Q: The target is CdiI immunity protein domain-containing protein, and the binder is a nanobody, both numbered sequentially along the chains shown.

Target: MEKYKCTVERTDSFIIEFDESVMNEEFLEGFRASFYDVYDLEELSEHISQYIARFGVEYIEGLGCPLIDGKKPYFVEERFINPAINVKRVIEDEIETYANQIR

Starting binder: QVQLVESGGGMVQPGGSLRLSCAASGFNFRFSNMAWVRRAPGKGPEWVSTIWWFGSYTYYADSVKGRFTISRDNAKNTLYLQMNSLKPEDTALYYCARGATGSGGGGGAGYAYWGQGTQVTVSS

Here is the predicted structure of the unmutated complex.
């Protein structure tokens, strides 16, 4: 019986844009009170990026569904869109895979 | 315990107006998205309107756009629906609904809680 441990590494890169008139300190205070300990827009961008990399583009708890490249995703109804958040794709995504035999 | 209590329904002639209220308790109303949903006789639930807790975002079904206005008073934990230019097709039991928290339910009407409803009847 031969066994192999396989590892896949994927790099995802995003640019996250915010409308600061909506995504402001009052919003962040409310978001911390009910959802996650996020203290500024840099931390919020990290939270959004991790969510998208893990689950894809969809409704994000406390935030709604962002715009993608300035547009609503076709499959999301407008009532779920937060137009104050925009996500841009970065072309440099990579996938690397490793396999090692286990003895 | 989450409670949602609707009021303000009644009988009105076509072209008339009503204002619905929903008293909320048992949850953090200030930070919850809220909605109105209606059920007409012999039909399933139909989403009517949504208001978000931030950004002043409001949304309406096409059938009510321009006639209905959703609003909220966070100090009173109360959700409102101003209904103008009422039509016989608006006859339904109207429910206040709290949007599901913690769900990734994009595209769906994932409402966790509803009230008992308030009846709106539009007839001559």
């Amino acid at each position: 019986m031969e066994k192999y441990k396989c590892t896949v590494e994927r790099t995802d890169s995003f640019i996250i844009e915010f409308d600061e008139s909506v995504m402001n300190e009052e919003f962040l205070e409310g978001f911390r009170a009910s959802f996650y300990d996020v203290y500024d827009l840099e931390e919020l961008s990290e939270h959004i990026s991790q969510y998208i990399a893990r689950f894809g583009v969809e409704y994000i708890e406390g935030l709604g569904c962002p715009l993608i490249d300035g547009k609503k995703p076709y499959f999301v109804e407008e009532r779920f869109i937060n137009p104050a958040i925009n996500v841009k794709r970065v072309i440099e995504d990579e996938i690397e895979t490793y396999a090692n035999q286990i003895r | 315990q989450v409670q949602l209590v609707e009021s303000g329904g009644g009988m009105v002639q076509p072209g008339g107006s009503l204002r619905l209220s929903c008293a909320a308790s048992g949850f953090n109303f200030r930070f919850s998205n809220m909605a109105w949903v209606r059920r007409a006789p012999g039909k399933g639930p139909e989403w009517v309107s949504t208001i978000w807790w931030f950004g002043s975002y409001t949304y309406y079904a096409d059938s009510v756009k321009g006639r209905f206005t959703i609003s909220r008073d966070n100090a009173k934990n109360t959700l409102y629906l101003q209904m103008n230019s009422l039509k016989p097709e608006d006859t339904a039991l109207y429910y206040c609904a709290r949007g599901a928290t913690g769900s990734g339910g994009g595209g769906g009407a994932g409402y966790a809680y509803w009230g008992q409803g308030t009846q709106v009847t539009v007839s001559s």

A: Every structure and binding outcome here is a prediction, with no measurement behind it.

Q: What would you expect if W52A were applied to the binder?

A: Expect far weaker binding. In CDR2, Trp52 rests against the target's Gly64, Phe80, Ile81 and Asn82 and hydrogen-bonds to the backbone of Arg79. Alanine leaves no reliable binding pose, probably because a methyl group replaces neither the broad ring nor its hydrogen-bond donor. The starting binder remains the working design, the one each candidate is built on and compared with.

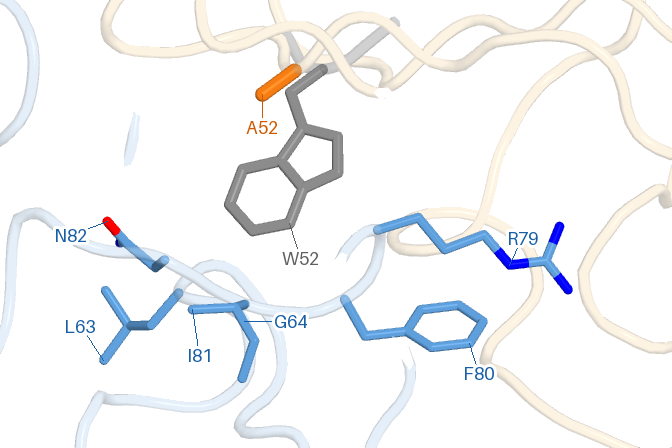
W52A is shown with the old side chain gray, the new one orange, and target Leu63, Gly64 and Arg79 to Asn82 blue. Dashes in these pictures mark polar contacts in a single prediction; a bond that most other predictions lack is treated as absent in the text.

Q: Does Y59E with S103Y leave the target bound more firmly?

A: No, far less firmly, by prediction. The binder's Tyr59, in CDR2, lies against target Glu78 and Arg79 and hydrogen-bonds to the Ile81 backbone, while Ser103 in CDR3 only grazes the target's own Tyr59. The candidate cannot be placed with confidence, and the two substitutions' effects cannot be separated.

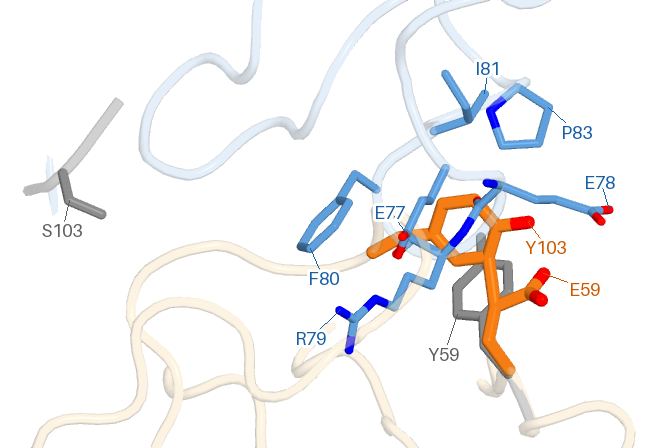
The Y59E and S103Y candidate is laid onto the earlier pose, near target Glu78, Arg79 and Ile81.

Q: Does F31A make the binder stick better?

A: Yes, it improves predicted binding. The binder's Phe31, in CDR1, touches target Gly30 and Ala33, whereas alanine meets Phe35. Binder Trp53 gains contact with the target's Phe31 and Gly62, including a hydrogen bond to the Gly62 backbone. The smaller residue may let Trp53 settle in, outweighing two losses: binder Arg30's salt bridge to target Glu26, and binder Phe54's packing with target Val22 and Asn82. F31A joins the working design.

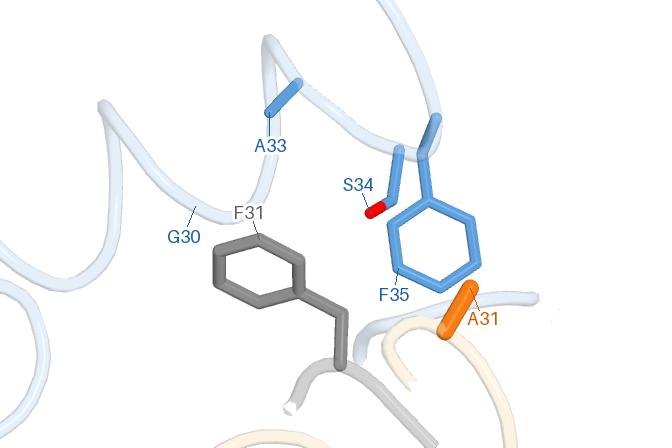
F31A is shown beside target Gly30, Ala33, Ser34 and Phe35.

Q: Is S56K with G108D an upgrade or a downgrade?

A: A predicted upgrade. Ser56 in CDR2 has no lasting contact, but lysine reaches target Val22 and hydrogen-bonds to the Ser21 backbone. In CDR3, Asp108 just brushes target Phe80, where glycine had no steady partner. Lysine's reach is a plausible explanation, though neither substitution is tested alone. Both are carried forward.

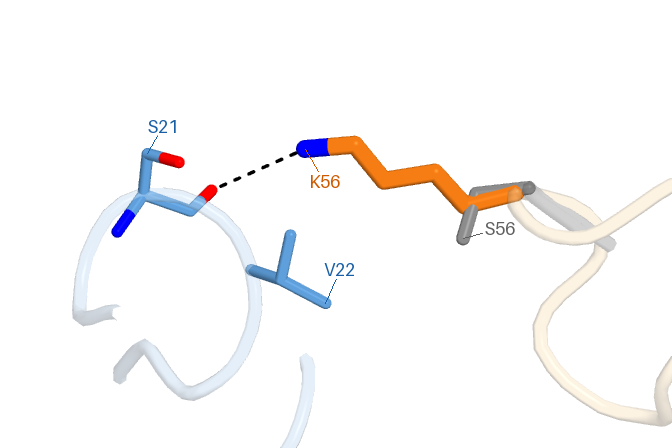
S56K is shown beside target Ser21 and Val22.

Q: Is the candidate with Y57R and G106Y a weaker or stronger partner?

A: Far weaker, the prediction suggests. Tyr57 in CDR2 sits against target Val22, Asn82 and Pro83 and hydrogen-bonds to Asn82, while Gly106 in CDR3 skims target Phe75. No dependable pose emerges after the change. Losing the Tyr57 ring is a possible cause, but this pair alone cannot establish that.

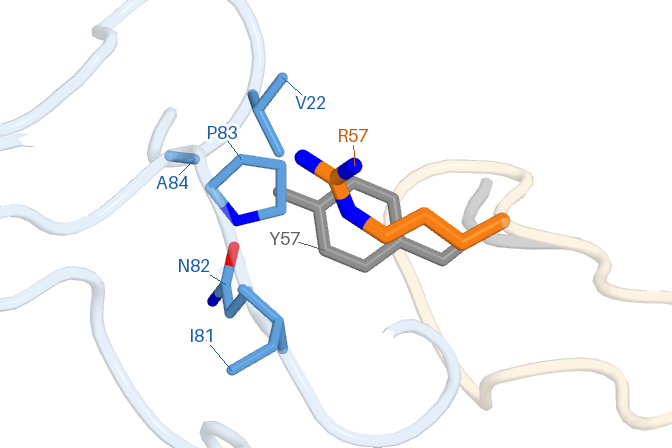
Y57R is shown with target Val22 and Ile81 to Ala84.

Q: Which direction does affinity move with Y59V?

A: Sharply downward, as computed. Valine still touches target Arg79, but loses tyrosine's contact with Glu78 and its hydrogen bond to the Ile81 backbone. Binder Tyr57 also comes away from target Val22. A short, branched side chain seems unable to span this site, and it has no hydroxyl to offer.

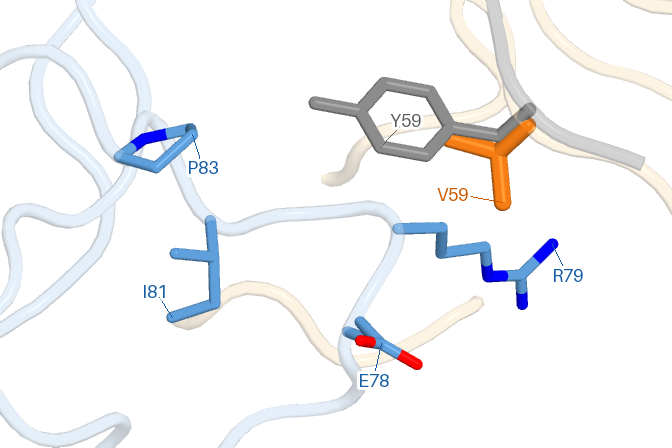
Y59V is shown with target Glu78, Arg79, Ile81 and Pro83.

Q: What would you expect from W52A in the current working design?

A: Expect far weaker binding again. Here Trp52 covers target Leu63 as well as Gly64, Phe80, Ile81 and Asn82, and still bonds to the Arg79 backbone. Alanine once more gives no trustworthy pose, so the substitutions adopted elsewhere apparently cannot compensate.

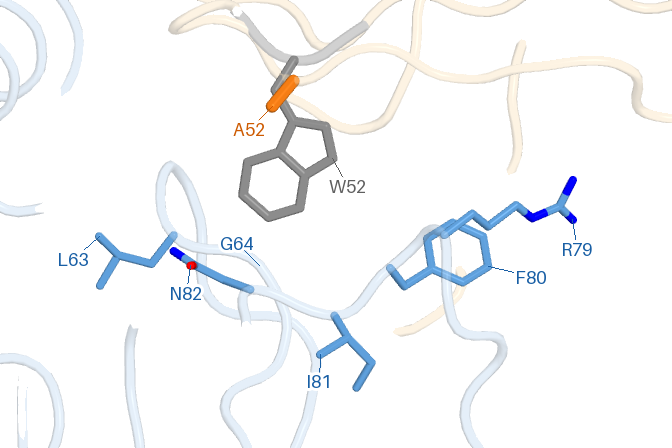
W52A is shown among target Leu63, Gly64 and Arg79 to Asn82.

Q: Does T101P leave the target bound more firmly?

A: No, about as firmly in the model. Threonine and proline at this CDR3 position both make only glancing contact with target Glu61. Proline restricts the backbone, but there seems little here to gain or disturb. The working design keeps threonine.

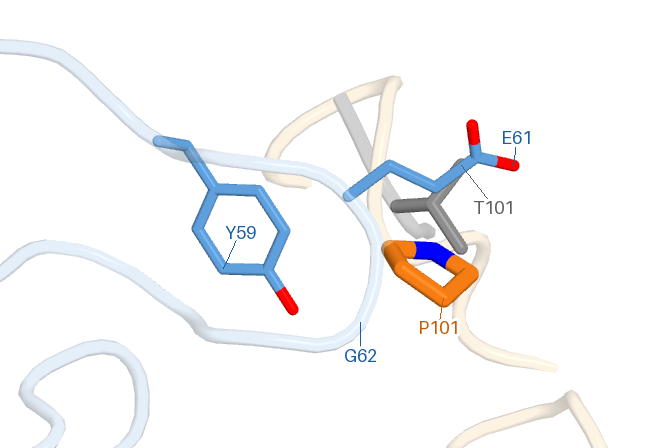
T101P is shown near target Tyr59, Glu61 and Gly62.

Q: Does Y59Q make the binder stick better?

A: No, it makes predicted binding much worse. Glutamine touches target Arg79 and hydrogen-bonds to the backbones of Glu78, Arg79 and Ile81, but lacks tyrosine's packing against Glu78. Binder Trp52 also loses its bond to target Arg79, and binder Lys56 its contact with target Val22. Extra hydrogen bonds apparently do not replace the aromatic ring, perhaps because polar groups must give up water to form them.

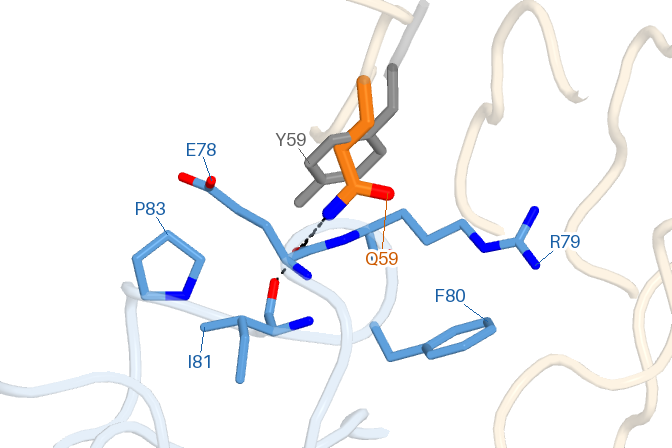
Y59Q is shown with target Glu78 to Ile81 and Pro83.

Q: Is G106Y alone an upgrade or a downgrade?

A: Neither; it is a predicted sideways move. Tyrosine lies against target Phe75 and Phe80, where glycine hardly reached Phe75, yet the added contact brings no clear benefit and is not kept. This points to Y57R as the likelier problem in the earlier pair.

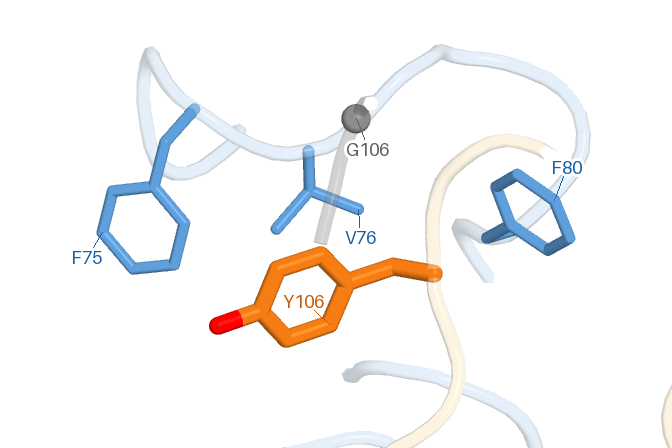
G106Y is shown near target Phe75, Val76 and Phe80, with the old binder laid onto the new pose.

Q: Is the D108E candidate a weaker or stronger partner?

A: Apparently neither, as modelled. Asp108 only grazes target Phe80, and glutamate keeps the same charge without finding a steady contact. The position seems peripheral, and aspartate stays.

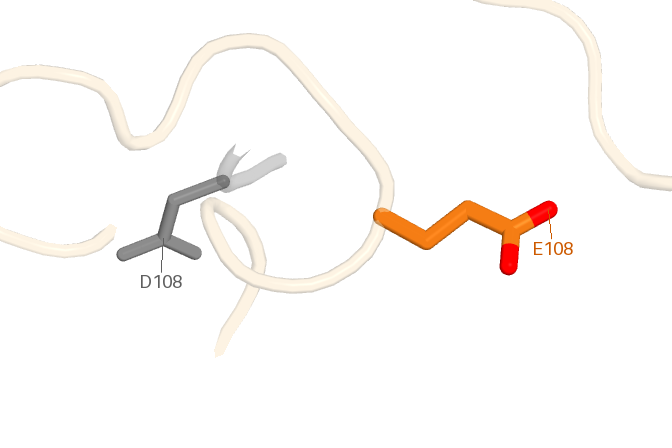
D108E is shown with the old binder laid onto the new pose and no target residue close enough to draw.

Q: Which direction does affinity move with A31H?

A: Downward, by prediction. Histidine trades alanine's contact with target Phe35 for Gly30 and Ser34, hydrogen-bonding to the latter. Binder Asn28 also bonds to target Ser34, while binder Arg30 and Phe54 regain target Glu26 and Asn82, respectively. However, binder Trp53 stops packing against target Gly62, and binder Lys56 loses target Ser21 and Val22. As with phenylalanine, a ring here seems to seat the binder less favorably.

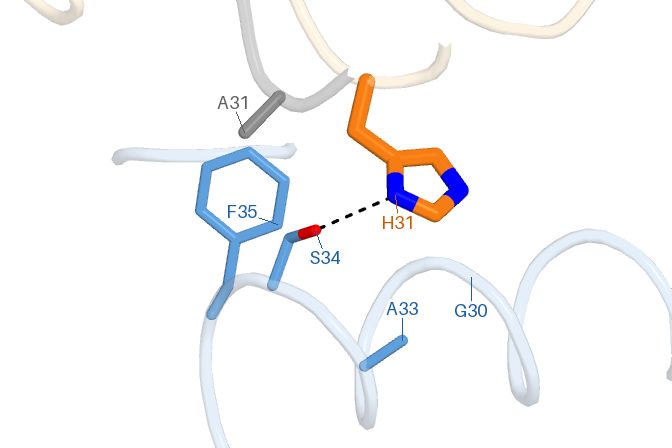
A31H is shown beside target Gly30, Ala33, Ser34 and Phe35.

Q: What would you expect from N33D together with G106L?

A: Expect much weaker binding. Asn33 in CDR1 hydrogen-bonds to the target's Tyr59, whereas aspartate holds no steady contact. Leu106 loses glycine's faint touch on target Phe75, and binder Tyr57 parts from target Val22. Replacing a neutral amide with an unpaired charge could be costly, but leucine's share of the loss is unknown.

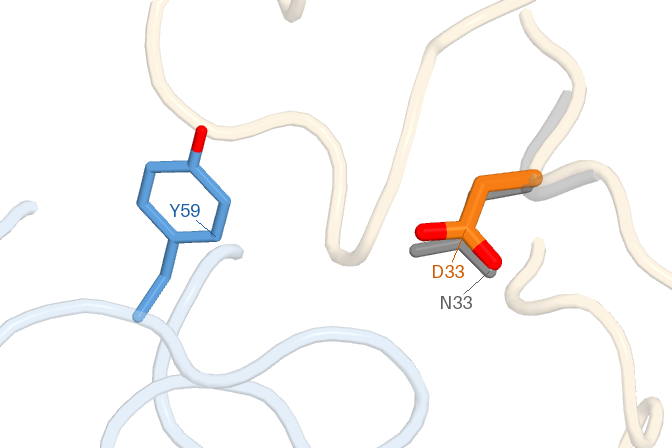
N33D is shown beside target Tyr59.

Q: Does Y57H with G102F leave the target bound more firmly?

A: No, less firmly in the prediction. His57 keeps the hydrogen bond to target Asn82 and the packing with Asn82 and Pro83, but misses Val22. In CDR3, Phe102 meets target Glu58 and Tyr59, where glycine only skimmed Tyr59. The smaller ring at 57 may be responsible, though either substitution could contribute.

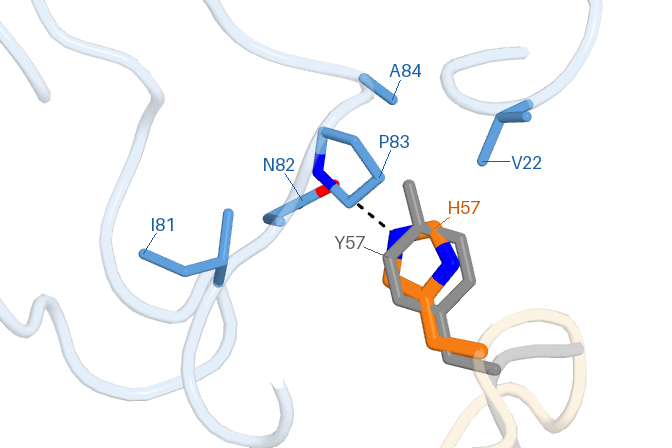
Y57H is shown with target Val22 and Ile81 to Ala84.

Q: Does G99E make the binder stick better?

A: Yes, it greatly improves predicted binding. Gly99 in CDR3 has no stable contact, while glutamate forms a salt bridge with target Arg79 and rests against Phe80. It probably fits because its carboxylate complements the arginine's positive charge while its methylene groups can lie by the aromatic ring. G99E enters the working design.

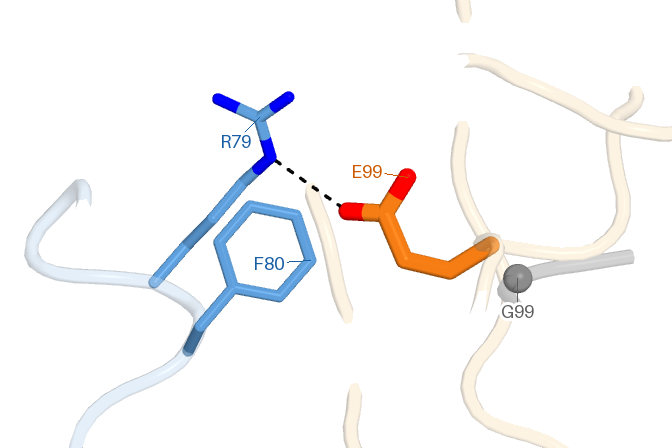
G99E is shown beside target Arg79 and Phe80.

Q: Is Y57R alone an upgrade or a downgrade?

A: A large predicted downgrade. Arginine retains contact with target Pro83 but loses Val22 and Asn82, including the hydrogen bond. Binder Lys56 also loses its bond to the target's Ser21 backbone. A flexible, charged chain seems a poor replacement for a flat ring on this partly nonpolar patch.

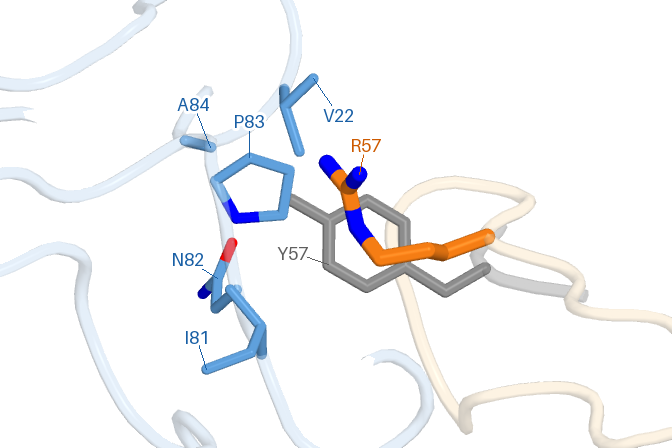
Y57R is shown near target Val22, Asn82 and Pro83.

Q: Is the K56L candidate a weaker or stronger partner?

A: Neither, going by the prediction. Leucine keeps the contact with target Val22 but gives up the hydrogen bond to Ser21, and binder Phe54 loses a Val22 contact it has in the working design. This suggests that lysine's charge and hydrogen bond are dispensable if the side chain still reaches Val22. Lysine stays.

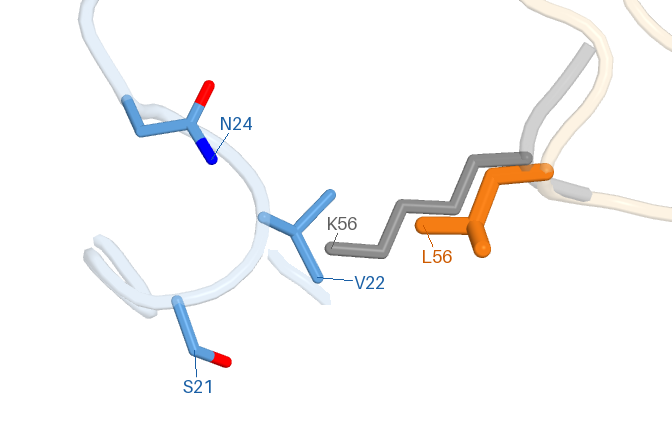
K56L is shown with target Ser21, Val22 and Asn24.

Q: Which candidate ranks highest overall?

A: The one carrying F31A, S56K, G99E and G108D. It is predicted to bind far better than the starting binder, with a confidently modelled interface.

Its sequence: QVQLVESGGGMVQPGGSLRLSCAASGFNFRASNMAWVRRAPGKGPEWVSTIWWFGKYTYYADSVKGRFTISRDNAKNTLYLQMNSLKPEDTALYYCAREATGSGGGGDAGYAYWGQGTQVTVSS

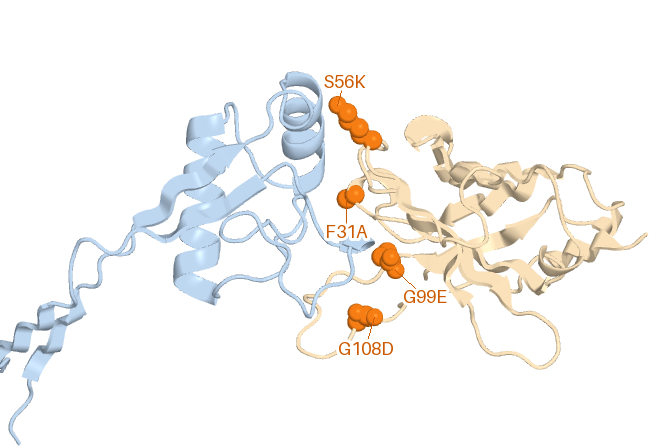
The final complex shows the target in pale blue and the binder in pale orange, with the F31A, S56K, G99E and G108D side chains as orange spheres.

Q: What does this target want from a binder?

A: The predictions favor an aromatic CDR2, with binder Trp52, Tyr57 and Tyr59 each packing and hydrogen-bonding along the target's stretch from Glu78 to Pro83. Binder Trp53 and Phe54 cover the region around target Phe27, though neither is varied here.

They also favor glutamate at binder position 99 to pair with target Arg79, which the binder's framework Trp47 and CDR3 Tyr111 touch too. Binder position 31 does best small, and position 56 accepts lysine or leucine against target Val22. Binder Asn33 looks worth keeping for its bond to target Tyr59, although that evidence comes from a paired substitution.

The predictions argue against removing the rings at binder positions 52, 57 and 59, or putting one at 31. The single substitutions at 101, 106 and 108 make little difference, and added contacts are no guarantee of better predicted binding, especially when they disturb those CDR2 already makes.